Student: The target is the putative metal-dependent hydrolase BAMEG_1894 from Bacillus anthracis.

Its sequence: MNDLRYPIGQFTYKRPITEEMIDTWIQEIEDLPNELTKAIKDLDQKQLDTPYRVGGWTVRQVVHHVVDSHMNSYIRFKLALTEKNPTIKPYKEEKWAELPDSKLPVDVSLVMLESLHKRWVNLLYSLELEDLEKTFNHPDTGETKLAAAIGLYAWHGRHHTAHITSLRKRLNW

The starting design, an 87-residue minibinder: GEELFEEFQEAVVEALRRSEYVSEASFYMAIHLLDLLYRVIKNGGEAEREARAYVAYQLATTKSPQLRELAGVLLEYLERWRRLAGQ

Here is the predicted structure of the unmutated complex.
């Protein structure tokens, strides 16, 4: 039985987190805007408004969600680098995906994502080993180290891209 | 140690899969749990007290069944680690 929710599996990683792992993850984050753009290339409006699975988001919602998620992550990184274990504000991603701006053409978010990731990747490549140990506090779950957050968001972009490419394969698009 | 951690990671992944939808909070908690047990295996002592305090806090306060289940997985593996360390 295929789990359509996790086409590339869950985020897992070995401890300790190495510099090689960090470099790989930053590269994946850097590649994400191009990979997502390629994944939705030539899809028409009907295809964009198709859920990636029964009960899941449409392709359009997935694209806008990636920007919502990575915008929040980028801010959390900057907070963690400039404050000591700051508490971040979680957001309700399902509710955000229902807001009117999630109905906009996907190009709006693709352009936004490209610029956001240029700034984010520049910041990530600047991090020193001691910066990777810095944290932010999620009010429900506790602290998250930046090193692990880099890996999570490298996976997250690939995860949602795979929702789209898997749908395309299943439907011969 | 290494085997216990690998088993724990698999248990965390399985717990995430039991829910139809996995929240952002659940992904962050999963990362935190992995870090907590890793430090317990490596350092014992204070790291164990920290991990147990975290579990107690979550079990007492969270209204999320998913977060409660995840906290339970860590508790199970802290008990297993303690038995192995007591040998």
């Amino acid at each position: 039985m295929n789990d359509l929710r996790y086409p590339i599996g869950q985020f897992t990683y070995k401890r300790p987190i190495t510099e090689e792992m960090i470099d790989t993850w930053i590269q994946e984050i850097e590649d994400l805007p191009n990979e997502l753009t390629k994944a939705i290339k030539d899809l028409d409006q009907k295809q964009l408004d198709t859920p990636y699975r029964v009960g899941g988001w449409t392709v359009r919602q997935v694209v806008h969600h990636v920007v919502d998620s990575h915008m929040n992550s980028y801010i959390r990184f900057k907070l963690a680098l400039t404050e000591k274990n700051p508490t971040i504000k979680p957001y309700k991603e399902e509710k955000w995906a229902e807001l009117p701006d999630s109905k906009l053409p996907v190009d709006v978010s693709l352009v936004m994502l490209e610029s956001l990731h240029k700034r984010w990747v520049n910041l990530l490549y600047s991090l020193e080993l001691e910066d990777l140990e810095k944290t932010f506090n999620h009010p429900d779950t506790g602290e998250t180290k930046l090193a692990a957050a880099i890996g999570l968001y490298a996976w997250h972009g690939r995860h949602h891209t795979a929702h789209i490419t898997s749908l395309r394969k299943r439907l011969n698009w | 140690g290494e085997e216990l951690f690998e088993e724990f990671q698999e248990a965390v992944v399985e717990a995430l899969r039991r829910s139809e939808y996995v929240s952002e909070a659940s992904f962050y908690m999963a990362i935190h749990l992995l870090d907590l047990l890793y430090r317990v295996i490596k350092n014992g002592g204070e790291a164990e007290r920290e991990a147990r305090a975290y579990v107690a806090y979550q079990l007492a306060t969270t209204k999320s069944p998913q977060l409660r289940e995840l906290a339970g997985v860590l508790l199970e593996y802290l008990e297993r680690w303690r038995r192995l360390a007591g040998q």

What is the site like?

Tutor: It combines loops near the target's N-terminus, including Arg5, Gln10 and Arg15, with strand residues such as Phe136 and His138 and helix residues such as Arg76, Leu152 and Tyr153. Every structure and outcome here is predicted, with no measurements behind it.

Student: What comes of asparagine in place of Arg17, in the binder's first helix?

Tutor: Predicted affinity increases, and this variant becomes the template, the design that substitutions are made on and compared with. Both residues make a backbone hydrogen bond to target Arg5, but asparagine adds a hydrogen bond to target Gln10. A neutral amide may suit this polar spot better than another positive charge near Arg5. Binder Leu34 also comes to rest against target Tyr13.

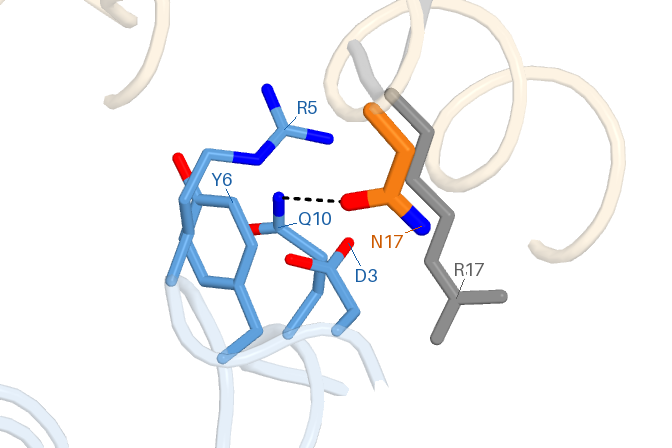
Asparagine (orange) in place of Arg17 (gray), with target Arg5, Tyr6 and Gln10 in blue. Dashes in these pictures mark polar contacts in a single prediction; some don't hold up in repeat predictions, and the text doesn't count them.

Student: And tyrosine in place of Phe27, in the second helix?

Tutor: That is predicted to boost binding, so it joins the template. The ring still lies against target Leu152 and Trp155, now also meets Gln10 and Phe11, and hydrogen-bonds to Gln10. The added hydroxyl probably supplies a polar link without sacrificing aromatic packing.

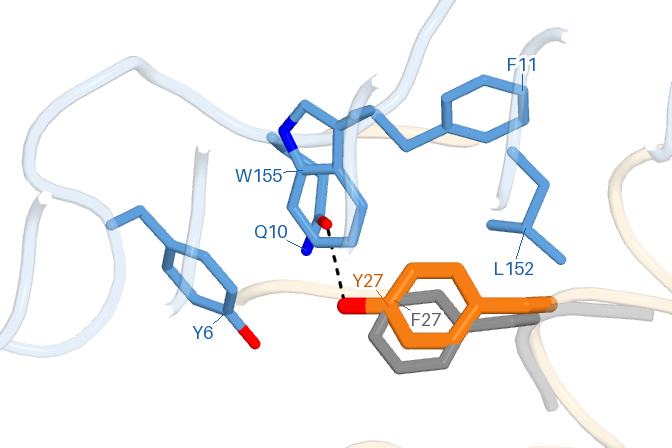
Tyrosine in place of Phe27, among target Gln10, Phe11, Leu152 and Trp155.

Student: What about aspartate in place of Glu6, arginine in place of Glu14 and glycine in place of Leu34?

Tutor: The set is computed to be favorable, and all three enter the template. Positions 6 and 14, in the first helix, have no lasting target contact before or after. In the second helix, glycine gives up leucine's packing against target Tyr13 and only grazes Arg15. Binder Ile31 gains a backbone hydrogen bond to that arginine, while some other contacts disappear. The contacts don't clearly explain the gain, and no single substitution can take the credit.

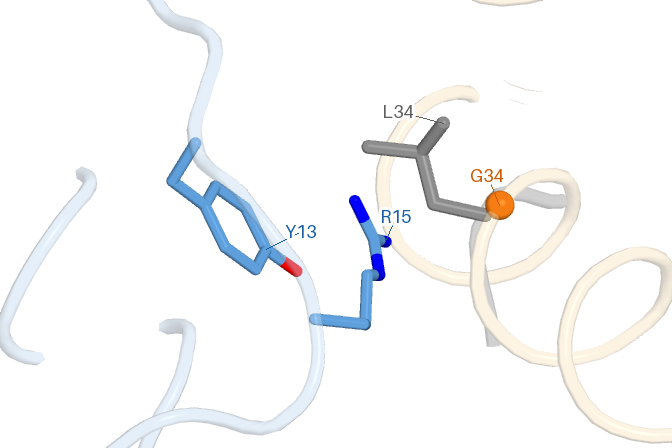
Glycine in place of Leu34, near target Tyr13 and Arg15.

Student: How does valine in place of Tyr28, in the second helix, fare?

Tutor: Predicted affinity decreases, so the template stays. Tyrosine hydrogen-bonds to target Arg76 and Tyr153 and nestles among Phe136, His138, Thr144, Leu152 and Tyr153. Valine keeps only His138, presumably because it lacks both the reach and the hydroxyl.

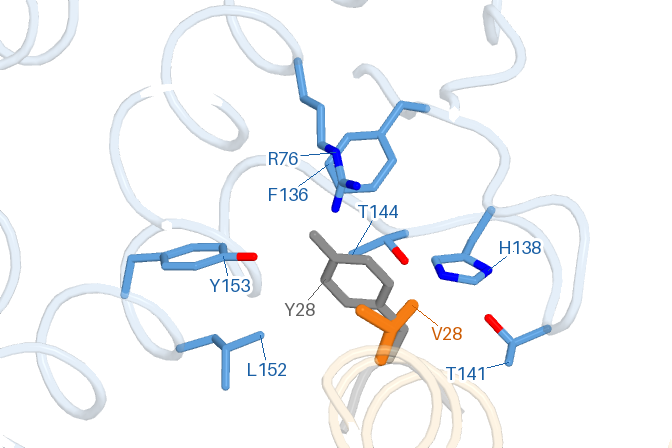
Valine in place of Tyr28, with target Arg76, Phe136, His138 and Tyr153.

Student: And isoleucine in place of Tyr28?

Tutor: It too is predicted to diminish binding and is set aside. Of tyrosine's contacts, again only target His138 remains. A somewhat larger aliphatic side chain apparently cannot stand in for a ring with a polar tip.

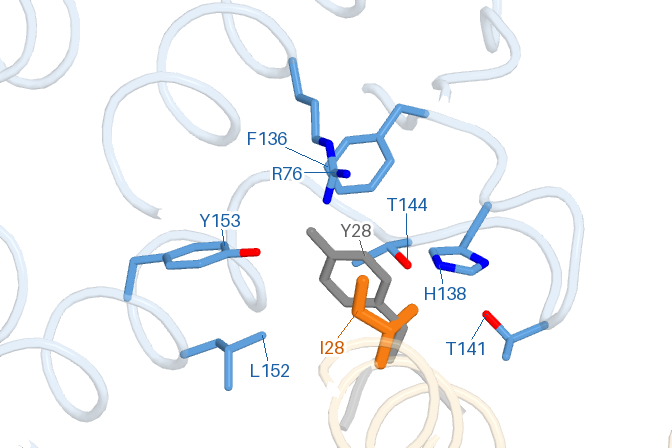
Isoleucine in place of Tyr28, with target Arg76, Phe136, His138 and Tyr153.

Student: What happens with histidine in place of Tyr21, arginine in place of His32 and glutamate in place of Gly34?

Tutor: Predicted affinity is about the same, and the template stands. In the binder's loop, histidine loses tyrosine's hydrogen bond and packing with target Glu93. In the second helix, arginine trades packing against target Glu143 for a hydrogen bond to the Thr141 backbone, and glutamate forms a salt bridge with target Arg15. Gains and losses may cancel.

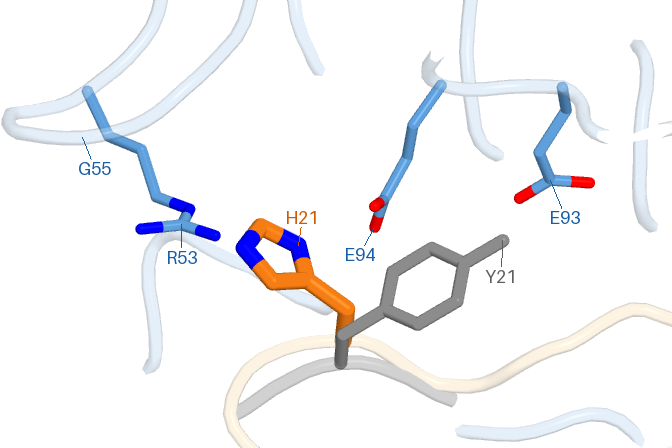
Histidine in place of Tyr21, near target Arg53, Gly55, Glu93 and Glu94.

Student: Suppose the first helix has glutamine in place of Phe5, phenylalanine in place of Gln9 and glutamate in place of Asn17?

Tutor: That variant is computed to be strongly unfavorable and is dropped. Position 5 loses its packing against target Arg15, although the new Phe9 lies against target Thr12 and Arg15, which glutamine only brushed. Glu17 keeps the backbone bond to target Arg5 but loses the hydrogen bond to Gln10. Either loss, or the new charge, could contribute, but their effects cannot be separated.

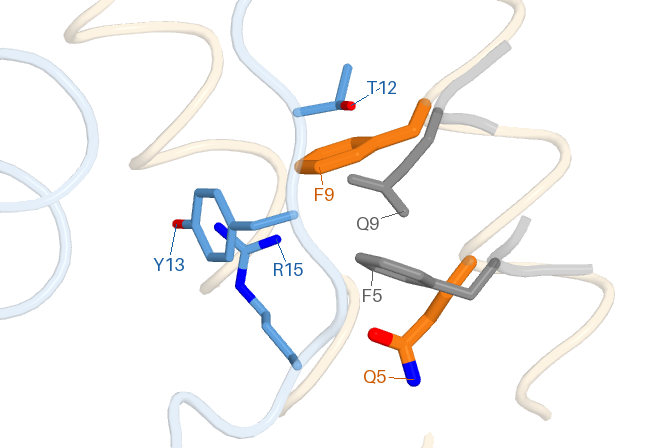
Phenylalanine in place of Gln9 and glutamine in place of Phe5, beside target Thr12, Tyr13 and Arg15.

Student: What does glutamine in place of Asn17 do?

Tutor: It is computed to be roughly neutral, so asparagine stays. Glutamine retains the backbone bond to target Arg5 and exchanges the Gln10 hydrogen bond for packing against Tyr6 and Gln10. Binder Tyr21 also loses hold of target Glu93. Either amide seems acceptable at position 17, which suggests that its hydrogen bond to Gln10 is replaceable.

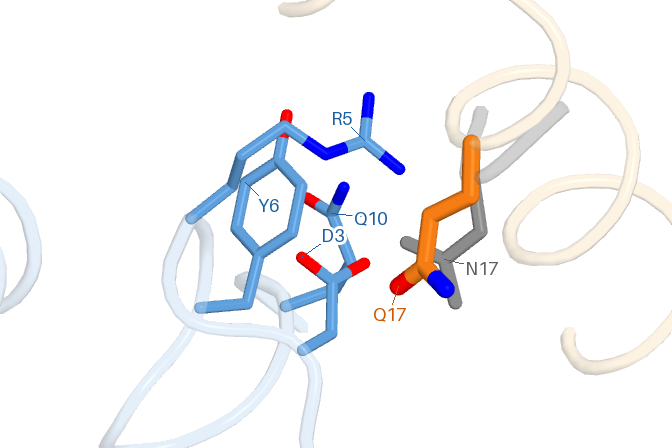
Glutamine in place of Asn17, with target Arg5, Tyr6 and Gln10.

Student: And phenylalanine in place of Leu67, in the fourth helix?

Tutor: Predicted affinity hardly moves, and the template keeps leucine. Leucine rests against target Thr141, and the larger ring reaches Asp140 as well. Extra nonpolar surface against these polar residues seems to offer little.

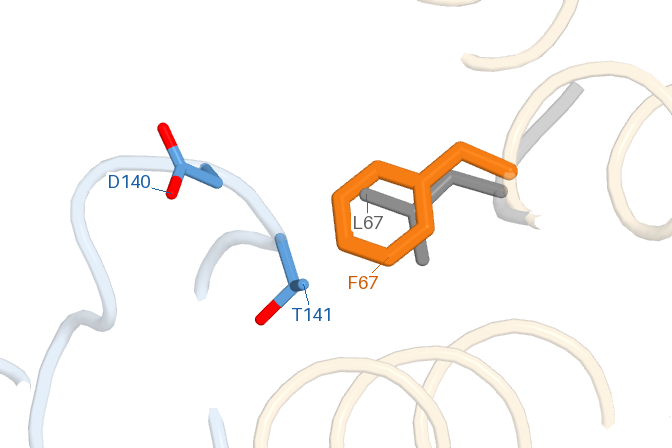
Phenylalanine in place of Leu67, beside target Asp140 and Thr141.

Student: What about arginine in place of His32 on its own?

Tutor: Binding is predicted to be essentially unchanged, so histidine remains. It packs against target Glu143, whereas arginine only skims Thr141, Gly142 and Glu143, forming no salt bridge despite the nearby acid. That packing therefore appears dispensable.

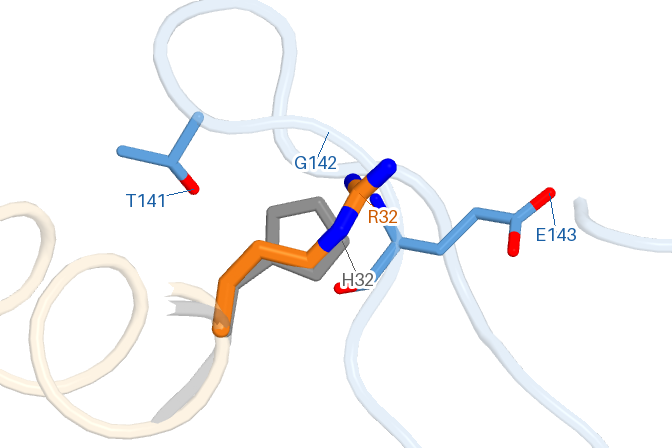
Arginine in place of His32, near target Thr141, Gly142 and Glu143.

Student: In the second helix, what of arginine in place of Glu24, glutamine in place of Ala25 and glutamate in place of Asp35?

Tutor: Predicted affinity decreases sharply, and none is kept. Glu24 forms a salt bridge with target Arg76. Arginine loses it, despite pairing with target Glu93 and hydrogen-bonding to Ser69, Tyr153 and His156. Gln25 packs against target His138, which alanine scarcely reached, and Glu35 keeps the salt bridge to target Arg15 while adding one to Lys145. Reversing the charge beside Arg76 is a plausible cause, though it is not isolated. New contacts evidently need not mean a better design.

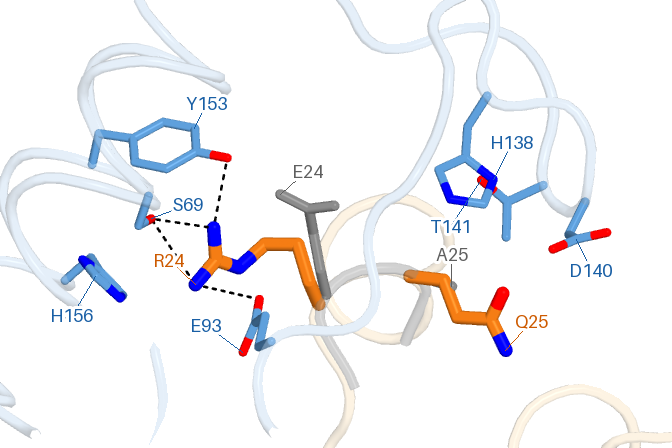
Arginine in place of Glu24 and glutamine in place of Ala25, with target Ser69, Glu93, His138, Tyr153 and His156.

Student: How about aspartate in place of Phe5, leucine in place of Asn17 and asparagine in place of His32?

Tutor: Together they are predicted to diminish binding, leaving the template as it is. Aspartate hardly reaches target Arg15, where the ring packed. Leucine loses the hydrogen bond to target Gln10 and leans on Tyr6. Asn32 swaps packing for hydrogen bonds to target Thr144 and the backbone of Thr141 and Glu143. Both variants lacking Phe5 fare worse, but both also remove the amide at position 17, so the cause remains open.

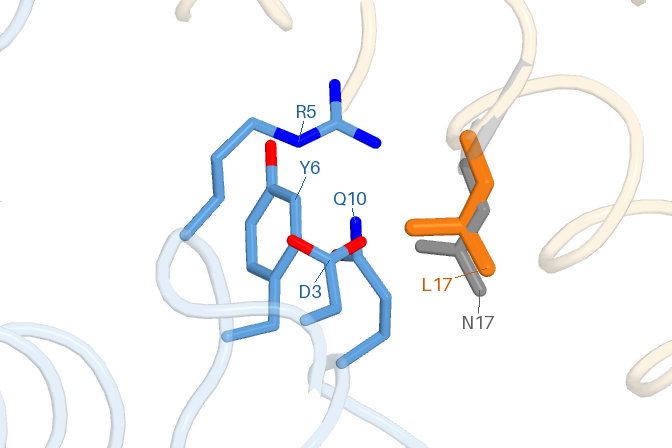
Leucine in place of Asn17, with target Arg5, Tyr6 and Gln10.

Student: And proline in place of Glu20, serine in place of Ala25 and glutamate in place of Gly34?

Tutor: The combination is computed to be about neutral and is not adopted. In the loop, proline replaces the salt bridge to target Arg53 with a backbone hydrogen bond and loses the backbone bond to Arg5. Serine, like alanine, has only marginal contact with target His138 and Thr141. Glu34 again pairs with target Arg15, perhaps offsetting the losses.

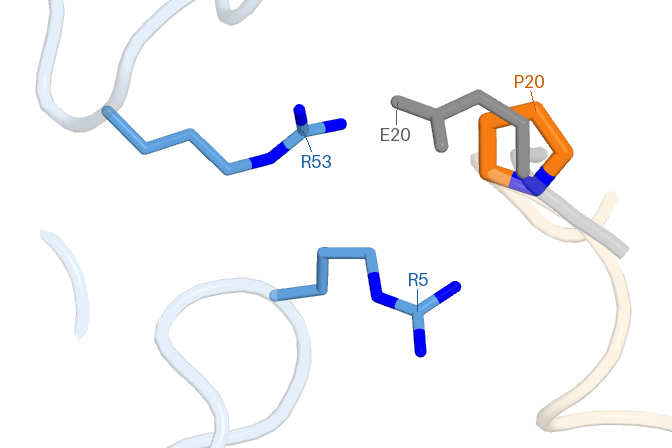
Proline in place of Glu20, near target Arg5 and Arg53.

Student: What follows from asparagine in place of Tyr28, arginine in place of His32 and valine in place of Gln58?

Tutor: This variant is computed to be unfavorable, and the template holds. Asn28 hydrogen-bonds and packs with target Thr144 but loses tyrosine's other partners. Arg32 again makes only glancing contact, and Val58, in the third helix, loses glutamine's hydrogen bond to the target's Asp140 backbone. Given the single substitutions at positions 28 and 32, losing tyrosine is a likely cause, though valine may contribute.

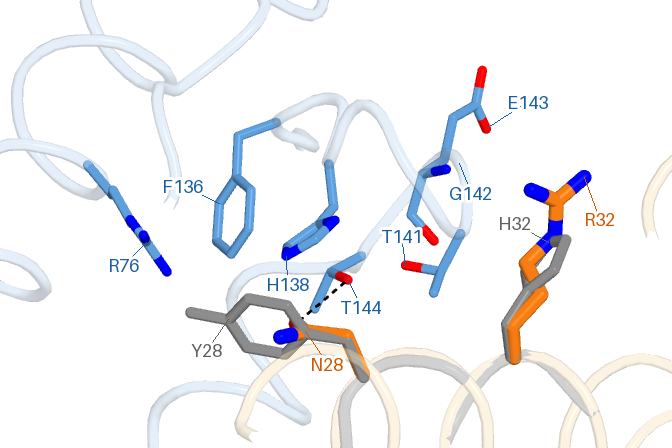
Asparagine in place of Tyr28 and arginine in place of His32, with target Arg76, His138, Glu143 and Thr144.

Student: Which design is best overall?

Tutor: The template carrying Asp6, Arg14, Asn17, Tyr27 and Gly34. Its predicted affinity is far above the starting design's, and its interface is modelled with confidence.

Its sequence: GEELFDEFQEAVVRALNRSEYVSEASYYMAIHLGDLLYRVIKNGGEAEREARAYVAYQLATTKSPQLRELAGVLLEYLERWRRLAGQ

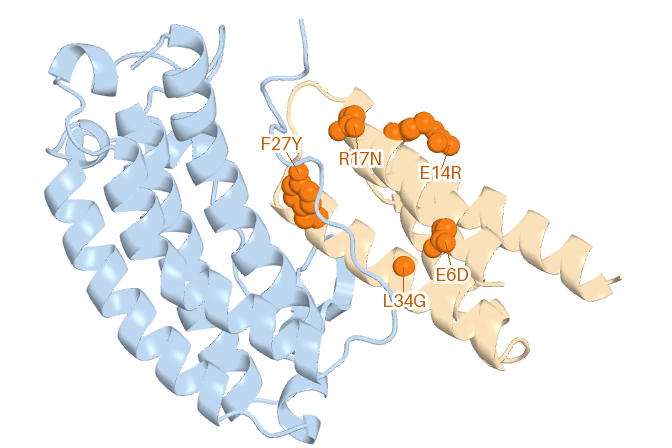
The final complex, with the target pale blue, the binder pale orange and side chains that differ from the start as orange spheres.

Student: So what does this target want from a binder?

Tutor: The predictions favor an interface built around the binder's second helix. Tyrosine at 28 spans the target's Phe136, His138 and Leu152 and hydrogen-bonds to Arg76 and Tyr153. Tyrosine at 27 links target Leu152 and Trp155 with polar Gln10. Around them, nonpolar Ile31 packs against the target, and acids at 24 and 35 pair with target Arg76 and Arg15, although none of those three is varied alone. In the first helix, the predictions favor a neutral amide at 17 and, less certainly, phenylalanine at 5 against target Arg15.

Binder positions 32 and 67 tolerate the single substitutions tried. The predictions argue against smaller, nonaromatic side chains at 28 and, on the evidence of combined substitutions only, against a positive charge at 24 or losing the ring at 5 together with the amide at 17.